This document concerns a gp53-like domain-containing protein from Enterobacteriaceae and a 73-residue minibinder against it.

Target sequence: LAAASGVLSNSGWAKFPLIGGITLIAQWGRWEGGVTSTTYKCDITFPVVFPAACFGVYSSAGVRASDYDYVPVYRTLRQAVSIGYPTKTGVNAQFFLDDTLPGNSRMFTWFAIGY

Starting binder sequence: LLDIEIGPADGSNLPNPDGRLTARFIRENPALFRALMETLAEFNFEGSPESRRRFERALVRFMRELGEFFERN

A model of the two together, with the target as the first chain:
């Protein structure tokens, strides 16, 4: 597999050419926002456009933005994130608030694969 | 450990066969996928040069093995 090119920032992308001329593209980032309802719509815009298609988007559990480490608090306060059908430019997700701590910013990490 | 959630799309909902193969690869290689997602989360939260290097290594390994999987299938 040939060497990757890309931008390895917090929200970034990398390209991985395959034999046969197809290039896989990985993209990733962090969604963060104020979640103000028990079902909240989250828009994700990819750093670059997938030229052909996005195969899928995968996410971490939702967490409070103020919880910095991954100890038991995240596991006991984990919140569902549902990922919709992606386009070449992005995907809509939903954050399901399921704790008693309203008003805090929430976040999740996401990872997308396509070409 | 961070709880990792696979998005709602499964292989049957993806726009092409390569998407279904990707879903299968992830199901068959959960530790590799977990390492990718955990190092990504660490990089997203910490942003340190060390967390970036750990993510970079996990990303390259994941994508190399995925590419080899595609070549076999």
């Amino acid at each position: 597999l040939a060497a990757a090119s890309g931008v390895l920032s917090n929200s970034g992308w990398a390209k991985f050419p395959l034999i046969g001329g197809i290039t896989l593209i990985a993209q990733w980032g962090r969604w963060e926002g104020g979640v103000t309802s028990t079902t909240y719509k989250c828009d994700i815009t990819f750093p670059v456009v997938f030229p052909a298609a996005c195969f899928g988007v995968y996410s971490s559990a939702g967490v409070r933005a103020s919880d910095y480490d991954y100890v038991p608090v995240y596991r006991t306060l984990r919140q569902a994130v549902s990922i919709g059908y992606p386009t070449k430019t992005g995907v809509n997700a939903q954050f399901f608030l399921d704790d008693t701590l309203p008003g805090n910013s929430r976040m999740f990490t996401w990872f997308a694969i396509g070409y | 450990l961070l709880d990792i959630e696979i998005g709602p799309a499964d292989g049957s909902n993806l726009p092409n066969p390569d998407g279904r193969l990707t879903a299968r690869f992830i199901r068959e290689n959960p530790a590799l996928f977990r390492a990718l997602m955990e190092t990504l989360a660490e990089f997203n939260f910490e942003g340190s040069p060390e967390s970036r290097r750990r993510f970079e290594r996990a990303l390259v390994r994941f994508m190399r093995e995925l590419g080899e999987f595609f070549e076999r299938n």

Every structure and every binding outcome described here is computed, not measured in an experiment.

The first round takes the starting design as the current lead and makes one substitution, E5H. Glu5 lies in the binder's N-terminal loop, where its backbone hydrogen-bonds to the backbone of target Ser59. The predicted effect is neutral, and the lead stays as it is. His5 holds no lasting contact with the target, and the backbone bond to Ser59 is gone. Elsewhere, the side chain of binder Glu71 picks up a hydrogen bond to the backbone of target Ile19, while binder Phe45 loses its contact with target Tyr68. These small exchanges may roughly cancel, though the contacts don't prove it.

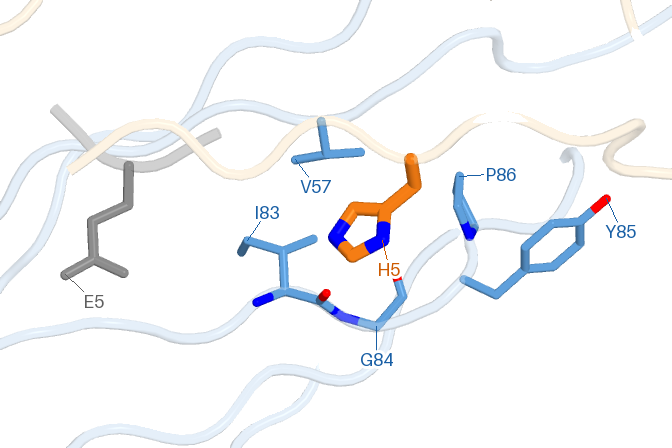
Close-up of E5H with the old side chain gray, the new one orange and target residues Val57, Ile83, Gly84, Tyr85 and Pro86 blue, the old binder being laid onto the new pose. These views use one predicted model apiece and draw its polar contacts as dashes; only those that persist from model to model count as bonds in the text.

Next comes F70R. Phe70 sits near the end of the binder's third helix, its ring against target Leu24 and Phe55, two hydrophobic residues on the target's strands. The predicted effect is strongly negative, and the lead is unchanged. With Arg70 the model no longer settles on a trustworthy arrangement of the complex, so there are no new contacts to read. The likely reason is that a charged side chain is a poor replacement for an aromatic one between two greasy neighbors.

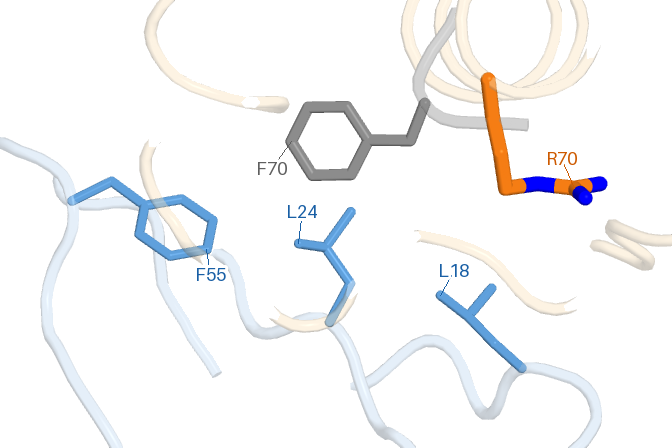
Close-up of F70R, with target residues Leu18, Leu24 and Phe55.

The following round is N44Q, on the second helix. Asn44 is already busy: its backbone and its side chain both hydrogen-bond to target Arg30, the side chain reaching that residue's backbone, and it also rests against target Thr109. Here the predicted effect is positive, and the design with Gln44 becomes the current lead. The backbone bond to Arg30 remains, while the new side chain hydrogen-bonds to the backbones of target Asn10 and Gly29 and to Thr109. Binder Arg52 and Phe55 also gain contact with target Leu8, and binder Phe43 gives up Asn10. Glutamine keeps the amide of asparagine on a longer side chain, and that extra length probably lets it serve more polar partners.

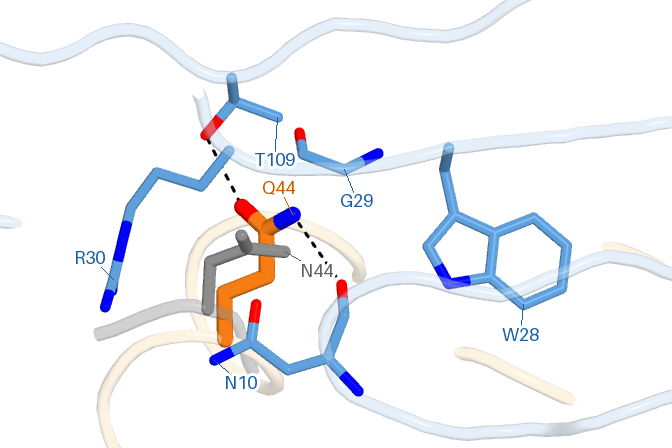
Close-up of N44Q, with target residues Asn10, Trp28, Gly29, Arg30 and Thr109.

Three substitutions then arrive together: E5R, I6F and E42S. In the lead, Glu5 only grazes target Tyr58, Ser59 and Val81, Ile6 beside it leans on Tyr58, and Glu42, on the second helix, is at the fringe near Tyr70. The predicted effect is neutral, and the lead stands. Arg5 forms a side-chain hydrogen bond to the backbone of Val81, but Phe6 loses steady contact with the target, and Ser42 has only a marginal touch on Val71. One polar contact gained against one hydrophobic contact lost may explain the balance, although the three changes can't be separated.

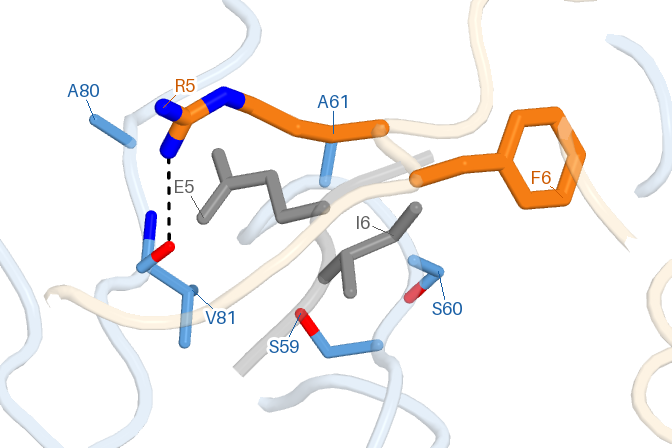
Close-up of E5R and I6F, with target residues Ser59, Ser60, Ala61, Ala80 and Val81, the old binder being laid onto the new pose.

The same loop position is changed alone in E5F, which replaces the marginally placed Glu5 with an aromatic residue. Once more the predicted effect is neutral, with no change of lead. Phe5 now rests against target Ser60. A small polar serine offers little to a large hydrophobic ring, which may be why the added contact brings no predicted gain.

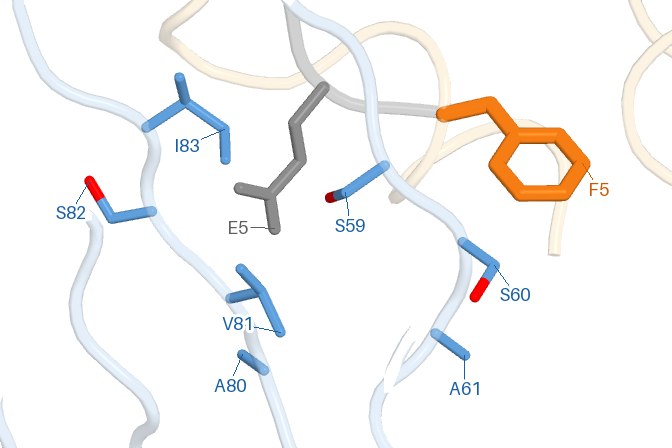
Close-up of E5F, with target residues Ser59, Ser60, Ala61, Ala80, Val81, Ser82 and Ile83.

A little further along the loop, A9M enlarges Ala9, whose small side chain has only slight contact with target Gly56. This substitution, too, has a neutral predicted effect, and the lead is kept. Met9 does reach target Phe55, a reasonable hydrophobic partner, but binder Arg52 lets go of target Leu8. The gain at one edge may be offset by the loss at another.

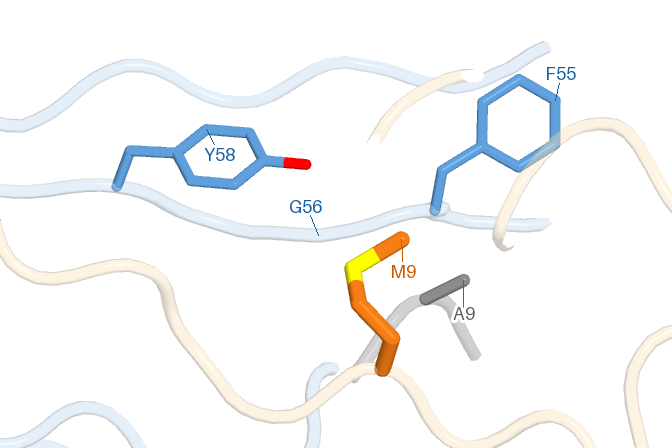
Close-up of A9M, with target residues Phe55, Gly56 and Tyr58, the old binder being laid onto the new pose.

At the very start of the chain, L1F replaces Leu1, which brushes target Arg75 and does little else. The predicted effect is neutral; the lead carries on unaltered. Phe1 finds target Tyr74, one aromatic residue against another. Chain ends are often mobile, so a contact here may count for little.

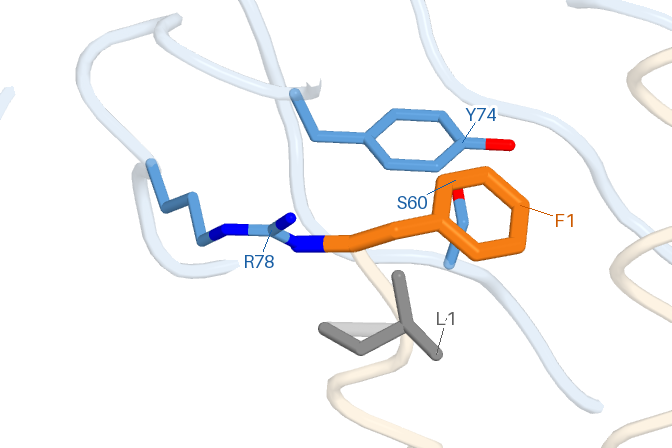
Close-up of L1F, with target residues Ser60, Tyr74 and Arg78, the old binder being laid onto the new pose.

The next round combines L40F, E46Q and F55L. Leu40, on the second helix, touches target Trp28, Thr109 and Phe111; Phe55, on the third helix, covers target Leu8 and Trp28; Glu46 has no steady target contact. The predicted effect is strongly negative, and the lead is retained. The model loses confidence in the whole complex, so none of the three new side chains has a dependable position. L40F and F55L both alter side-chain size around Trp28, and a poorer fit there is a plausible cause, but the round doesn't show which substitution is responsible.

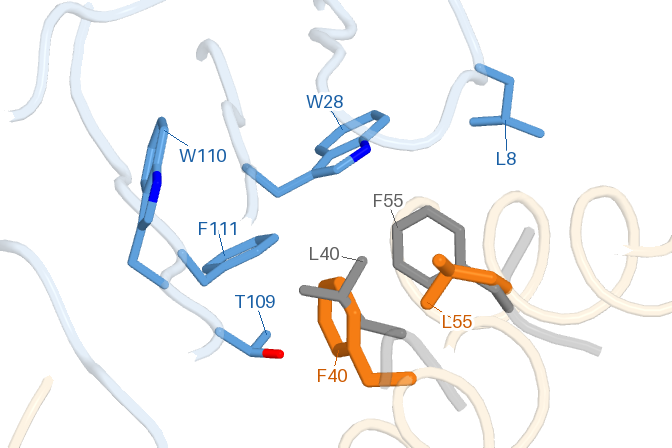
Close-up of L40F and F55L, with target residues Leu8, Trp28, Thr109, Trp110 and Phe111, the variant being laid onto the earlier design's pose.

Another triple follows: I26N, E56T and L66S. Ile26, on the first helix, sits against target Tyr58; Glu56, on the third, lies over target Leu8; Leu66, further down that helix, fills space beside target Leu24 and Ile113. The predicted effect is strongly negative, so the lead does not move. Asn26 replaces its hydrophobic contact with a hydrogen bond to Tyr58, while Thr56 and Ser66 keep only traces of their old contacts. Binder Thr22, Phe62 and Met63 gain contacts with Tyr58, Phe111 and Ile113 in turn, but Asp3's salt bridge to target Arg78, Gln44's backbone bond to Arg30 and Arg52's contact with Leu8 all disappear. Losing hydrophobic surface at two positions probably hurts, though no single substitution can be blamed.

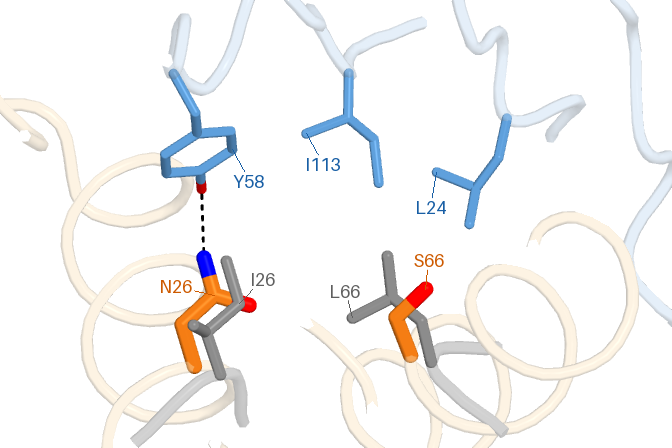
Close-up of L66S and I26N, with target residues Leu24, Tyr58 and Ile113.

P8K returns to the N-terminal loop, where Pro8 lies loosely near target Ile83 and Gly84. The predicted effect is neutral, and the lead remains. Lys8 is no better anchored, with faint contact to Val81 and Ile83. A side chain that is marginal both before and after would be expected to matter little.

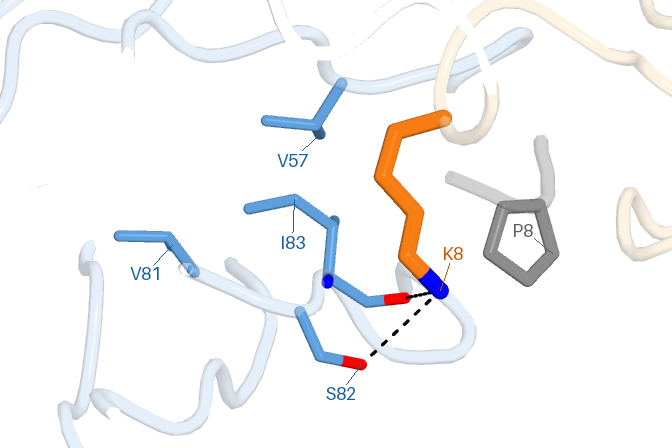
Close-up of P8K, with target residues Val57, Val81, Ser82 and Ile83, the old binder being laid onto the new pose.

Position 9 comes up again with A9L, a branched hydrophobic side chain in place of the alanine that skims Gly56. Its predicted effect is neutral, and the lead is undisturbed. Leu9 makes only light contact with target Tyr58. Binder Asn13 and Thr22 gain contacts with target Tyr85 and Tyr58, while binder Phe45 loses Tyr70. As with methionine, more hydrophobic bulk here earns no predicted advantage.

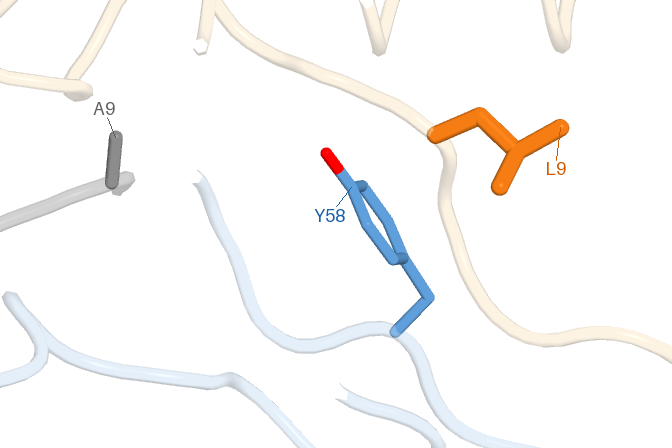
Close-up of A9L, with target residue Tyr58, the old binder being laid onto the new pose.

G11Q gives a side chain to loop residue Gly11, which has no steady contact with the target. The predicted effect is neutral, leaving the lead in place. Gln11 now lies against target Tyr58, yet that new contact is not rewarded, and the contacts alone don't say why.

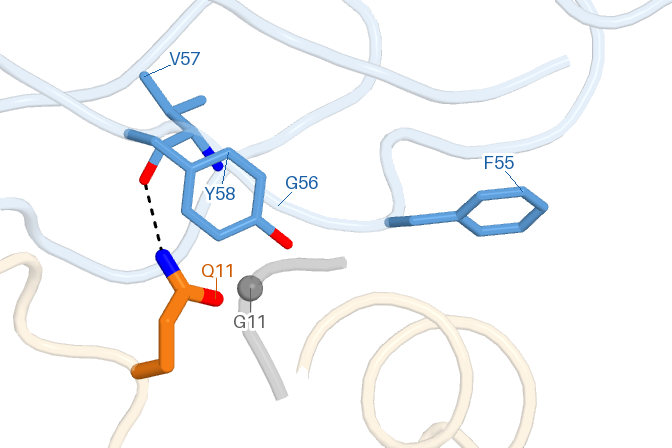
Close-up of G11Q, with target residues Phe55, Gly56, Val57 and Tyr58, the old binder being laid onto the new pose.

The next set is E46Y, E56K and R64L. Glu46 points at nothing lasting on the target, Glu56 covers target Leu8, and Arg64, on the third helix, rests on target Leu1. The predicted effect is negative, and the lead holds. None of the three new residues has a steady target contact, and the binder as a whole shifts on the target's surface. The lost contacts at Leu8 and Leu1 may contribute, but the shift and the grouping prevent a finer verdict.

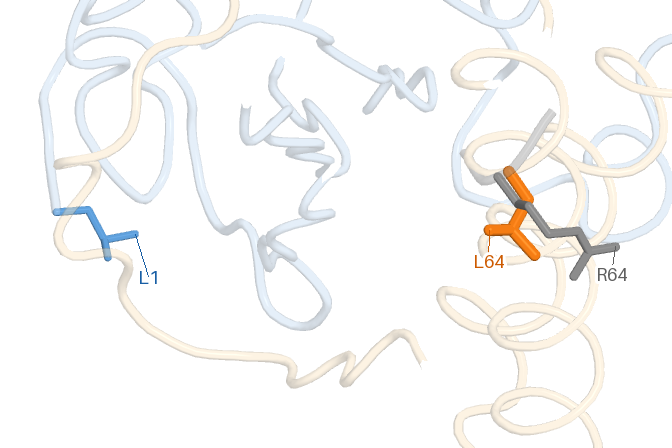
Close-up of R64L, with target residue Leu1.

Three loop substitutions come next: E5P, G7D and S12T. Glu5 and Gly7 have slight contacts, the first with Tyr58, Ser59 and Val81 and the second with Val57, and Ser12 has none that lasts. The predicted effect is neutral, and the lead is the same as before. Pro5 settles against target Ser60, Asp7 and Thr12 find no steady partner, and Gln44's backbone bond to Arg30 drops out. The loop seems tolerant, perhaps because so little of it is firmly engaged.

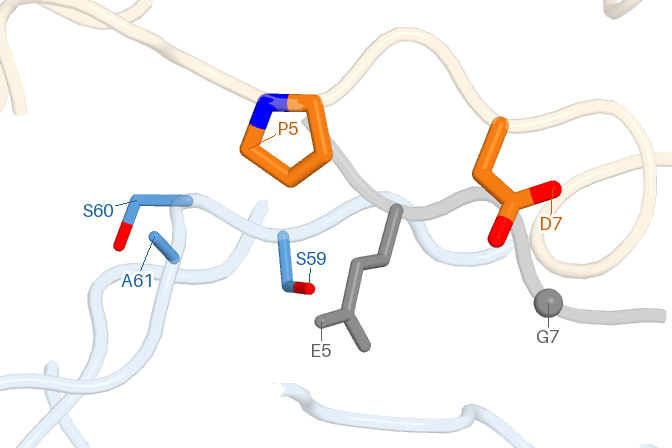
Close-up of E5P and G7D, with target residues Ser59, Ser60 and Ala61, the old binder being laid onto the new pose.

L1R puts a positive charge at the chain's start, where Leu1 only brushes target Arg75. The predicted effect is neutral, and the lead stays. Arg1 has no steady target contact, which is unsurprising if its neighbor is also positively charged. Nearby, binder Glu5 takes over the salt bridge to Arg78 that Asp3 gives up, an even trade of one acidic partner for another.

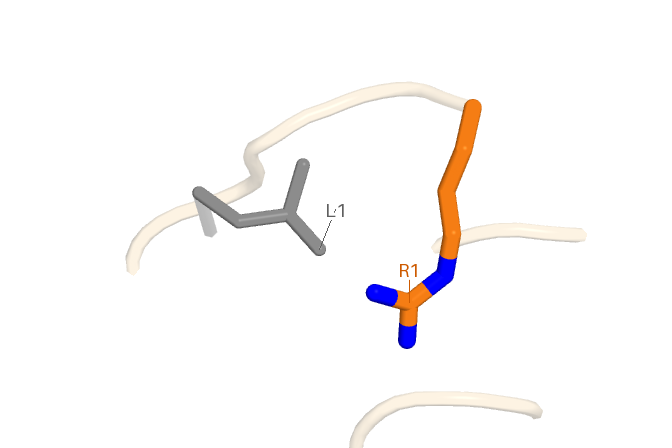
Close-up of L1R, with no target residue close enough to be drawn, the old binder being laid onto the new pose.

S12A trims the hydroxyl from Ser12, a loop residue without steady target contact. The predicted effect is neutral, and the lead is unaffected. Ala12 is equally detached, so there is no interaction for the substitution to improve or spoil.

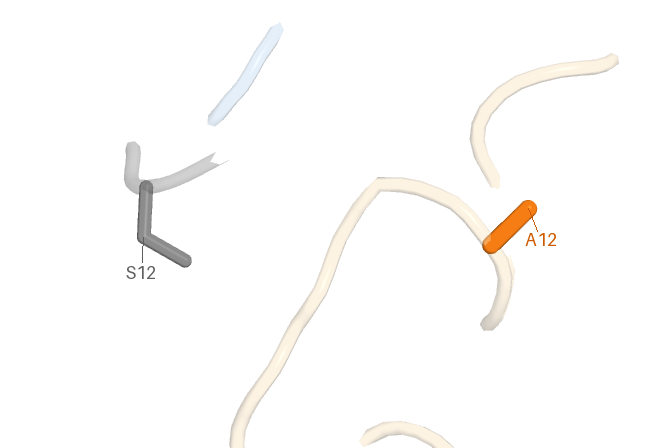
Close-up of S12A, with no target residue close enough to be drawn, the old binder being laid onto the new pose.

Then I6V, F33M and F45D are made together. Ile6, in the loop, and Phe33, on the second helix, both lean on target Tyr58, while Phe45, further along that helix, touches target Tyr68, Tyr70 and Met107. The predicted effect is positive, and this triple variant becomes the current lead. Val6 loses steady contact, Met33 keeps Tyr58, and Asp45 gives up its three old neighbors for a salt bridge with target Arg30. Gln44 now rests against Arg30 as well, though its backbone bond there is lost, as is Asp3's salt bridge to Arg78. Opposite charges at Asp45 and Arg30 offer the most natural explanation, but the gain belongs to the set, since no variant isolates F45D.

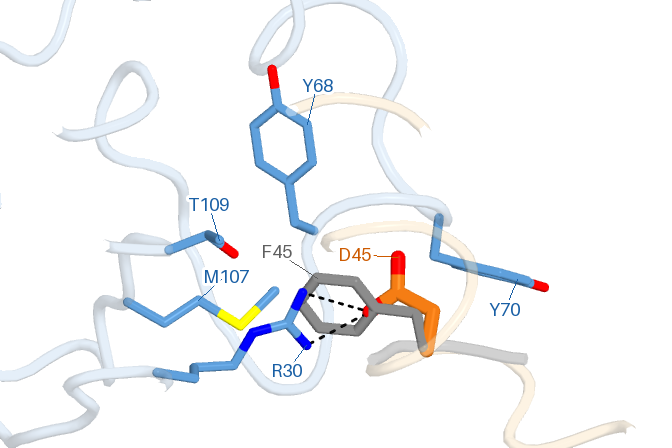
Close-up of F45D, with target residues Arg30, Tyr68, Tyr70, Met107 and Thr109.

On this new lead, the round is N13I, E56Y and L66F. Asn13, in the loop, skims target Tyr85; Glu56 covers Leu8; Leu66 sits beside Leu24 and Ile113. The predicted effect is neutral, and the lead is kept. Ile13 has no steady contact, Tyr56 still covers Leu8, and Phe66 keeps both old partners and adds target Phe55. Binder Glu71 gains contact with target Leu18 and side-chain hydrogen bonds to the backbones of Ile19 and Gly20, while binder Phe55 loses Leu8. Phenylalanine preserves the hydrophobic character of position 66, which may be why nothing is lost overall.

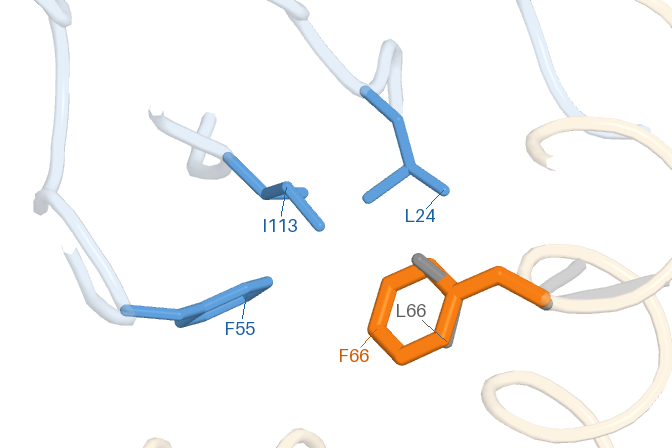
Close-up of L66F, with target residues Leu24, Phe55 and Ile113.

The best design overall is therefore the one carrying N44Q, I6V, F33M and F45D, and its predicted improvement over the starting binder is large.

Final binder sequence: LLDIEVGPADGSNLPNPDGRLTARFIRENPALMRALMETLAEFQDEGSPESRRRFERALVRFMRELGEFFERN

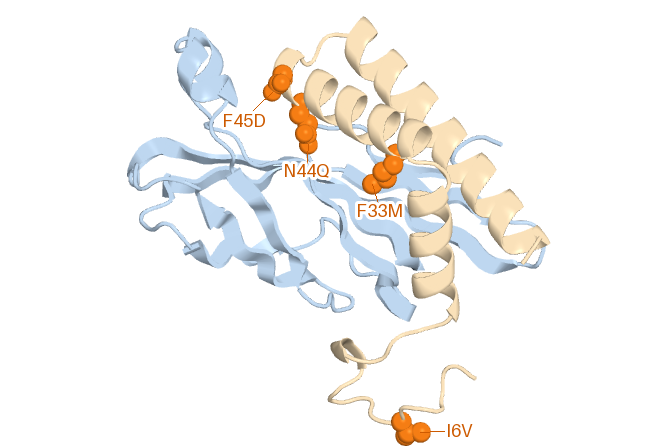
The whole final complex, with the target pale blue, the binder pale orange and the side chains that differ from the start shown as orange spheres.

What this target wants, as far as the predictions go, is a hydrophobic face on the binder's second and third helices with a polar patch beside it. Leu36, Met37, Leu40, Phe55, Leu59, Phe62, Met63, Leu66 and Phe70 cover target residues that include Phe16, Leu24, Trp28, Phe111 and Ile113, and the predictions favor keeping these side chains hydrophobic. The clearest evidence is at position 70, where arginine alone ruins the predicted complex. At position 66, phenylalanine is tolerated and serine appears in a strongly negative set, each alongside other changes. Size may matter too: the exchange at positions 40 and 55 is best avoided as a pair, although its separate effects are unknown.

The polar patch centers on target Arg30, with Asn10, Gly29 and Thr109 around it. Position 44 favors a side chain that can hydrogen-bond and has some reach, and glutamine's advantage over asparagine is the one predicted gain isolated to a single substitution. Position 45 appears to suit an acidic residue facing Arg30, with the caution that aspartate is tested only in company. Tyr58 accepts methionine at position 33 in that same set.

The N-terminal loop offers less leverage. At positions 1, 5, 8, 9, 11 and 12, every variant tried has a neutral predicted effect, whether it adds charge, bulk or an aromatic ring, even when it gains a contact. The predictions therefore favor spending effort on the helices, protecting their hydrophobic face from charged or small polar replacements, and matching the polar patch with hydrogen-bonding and acidic side chains.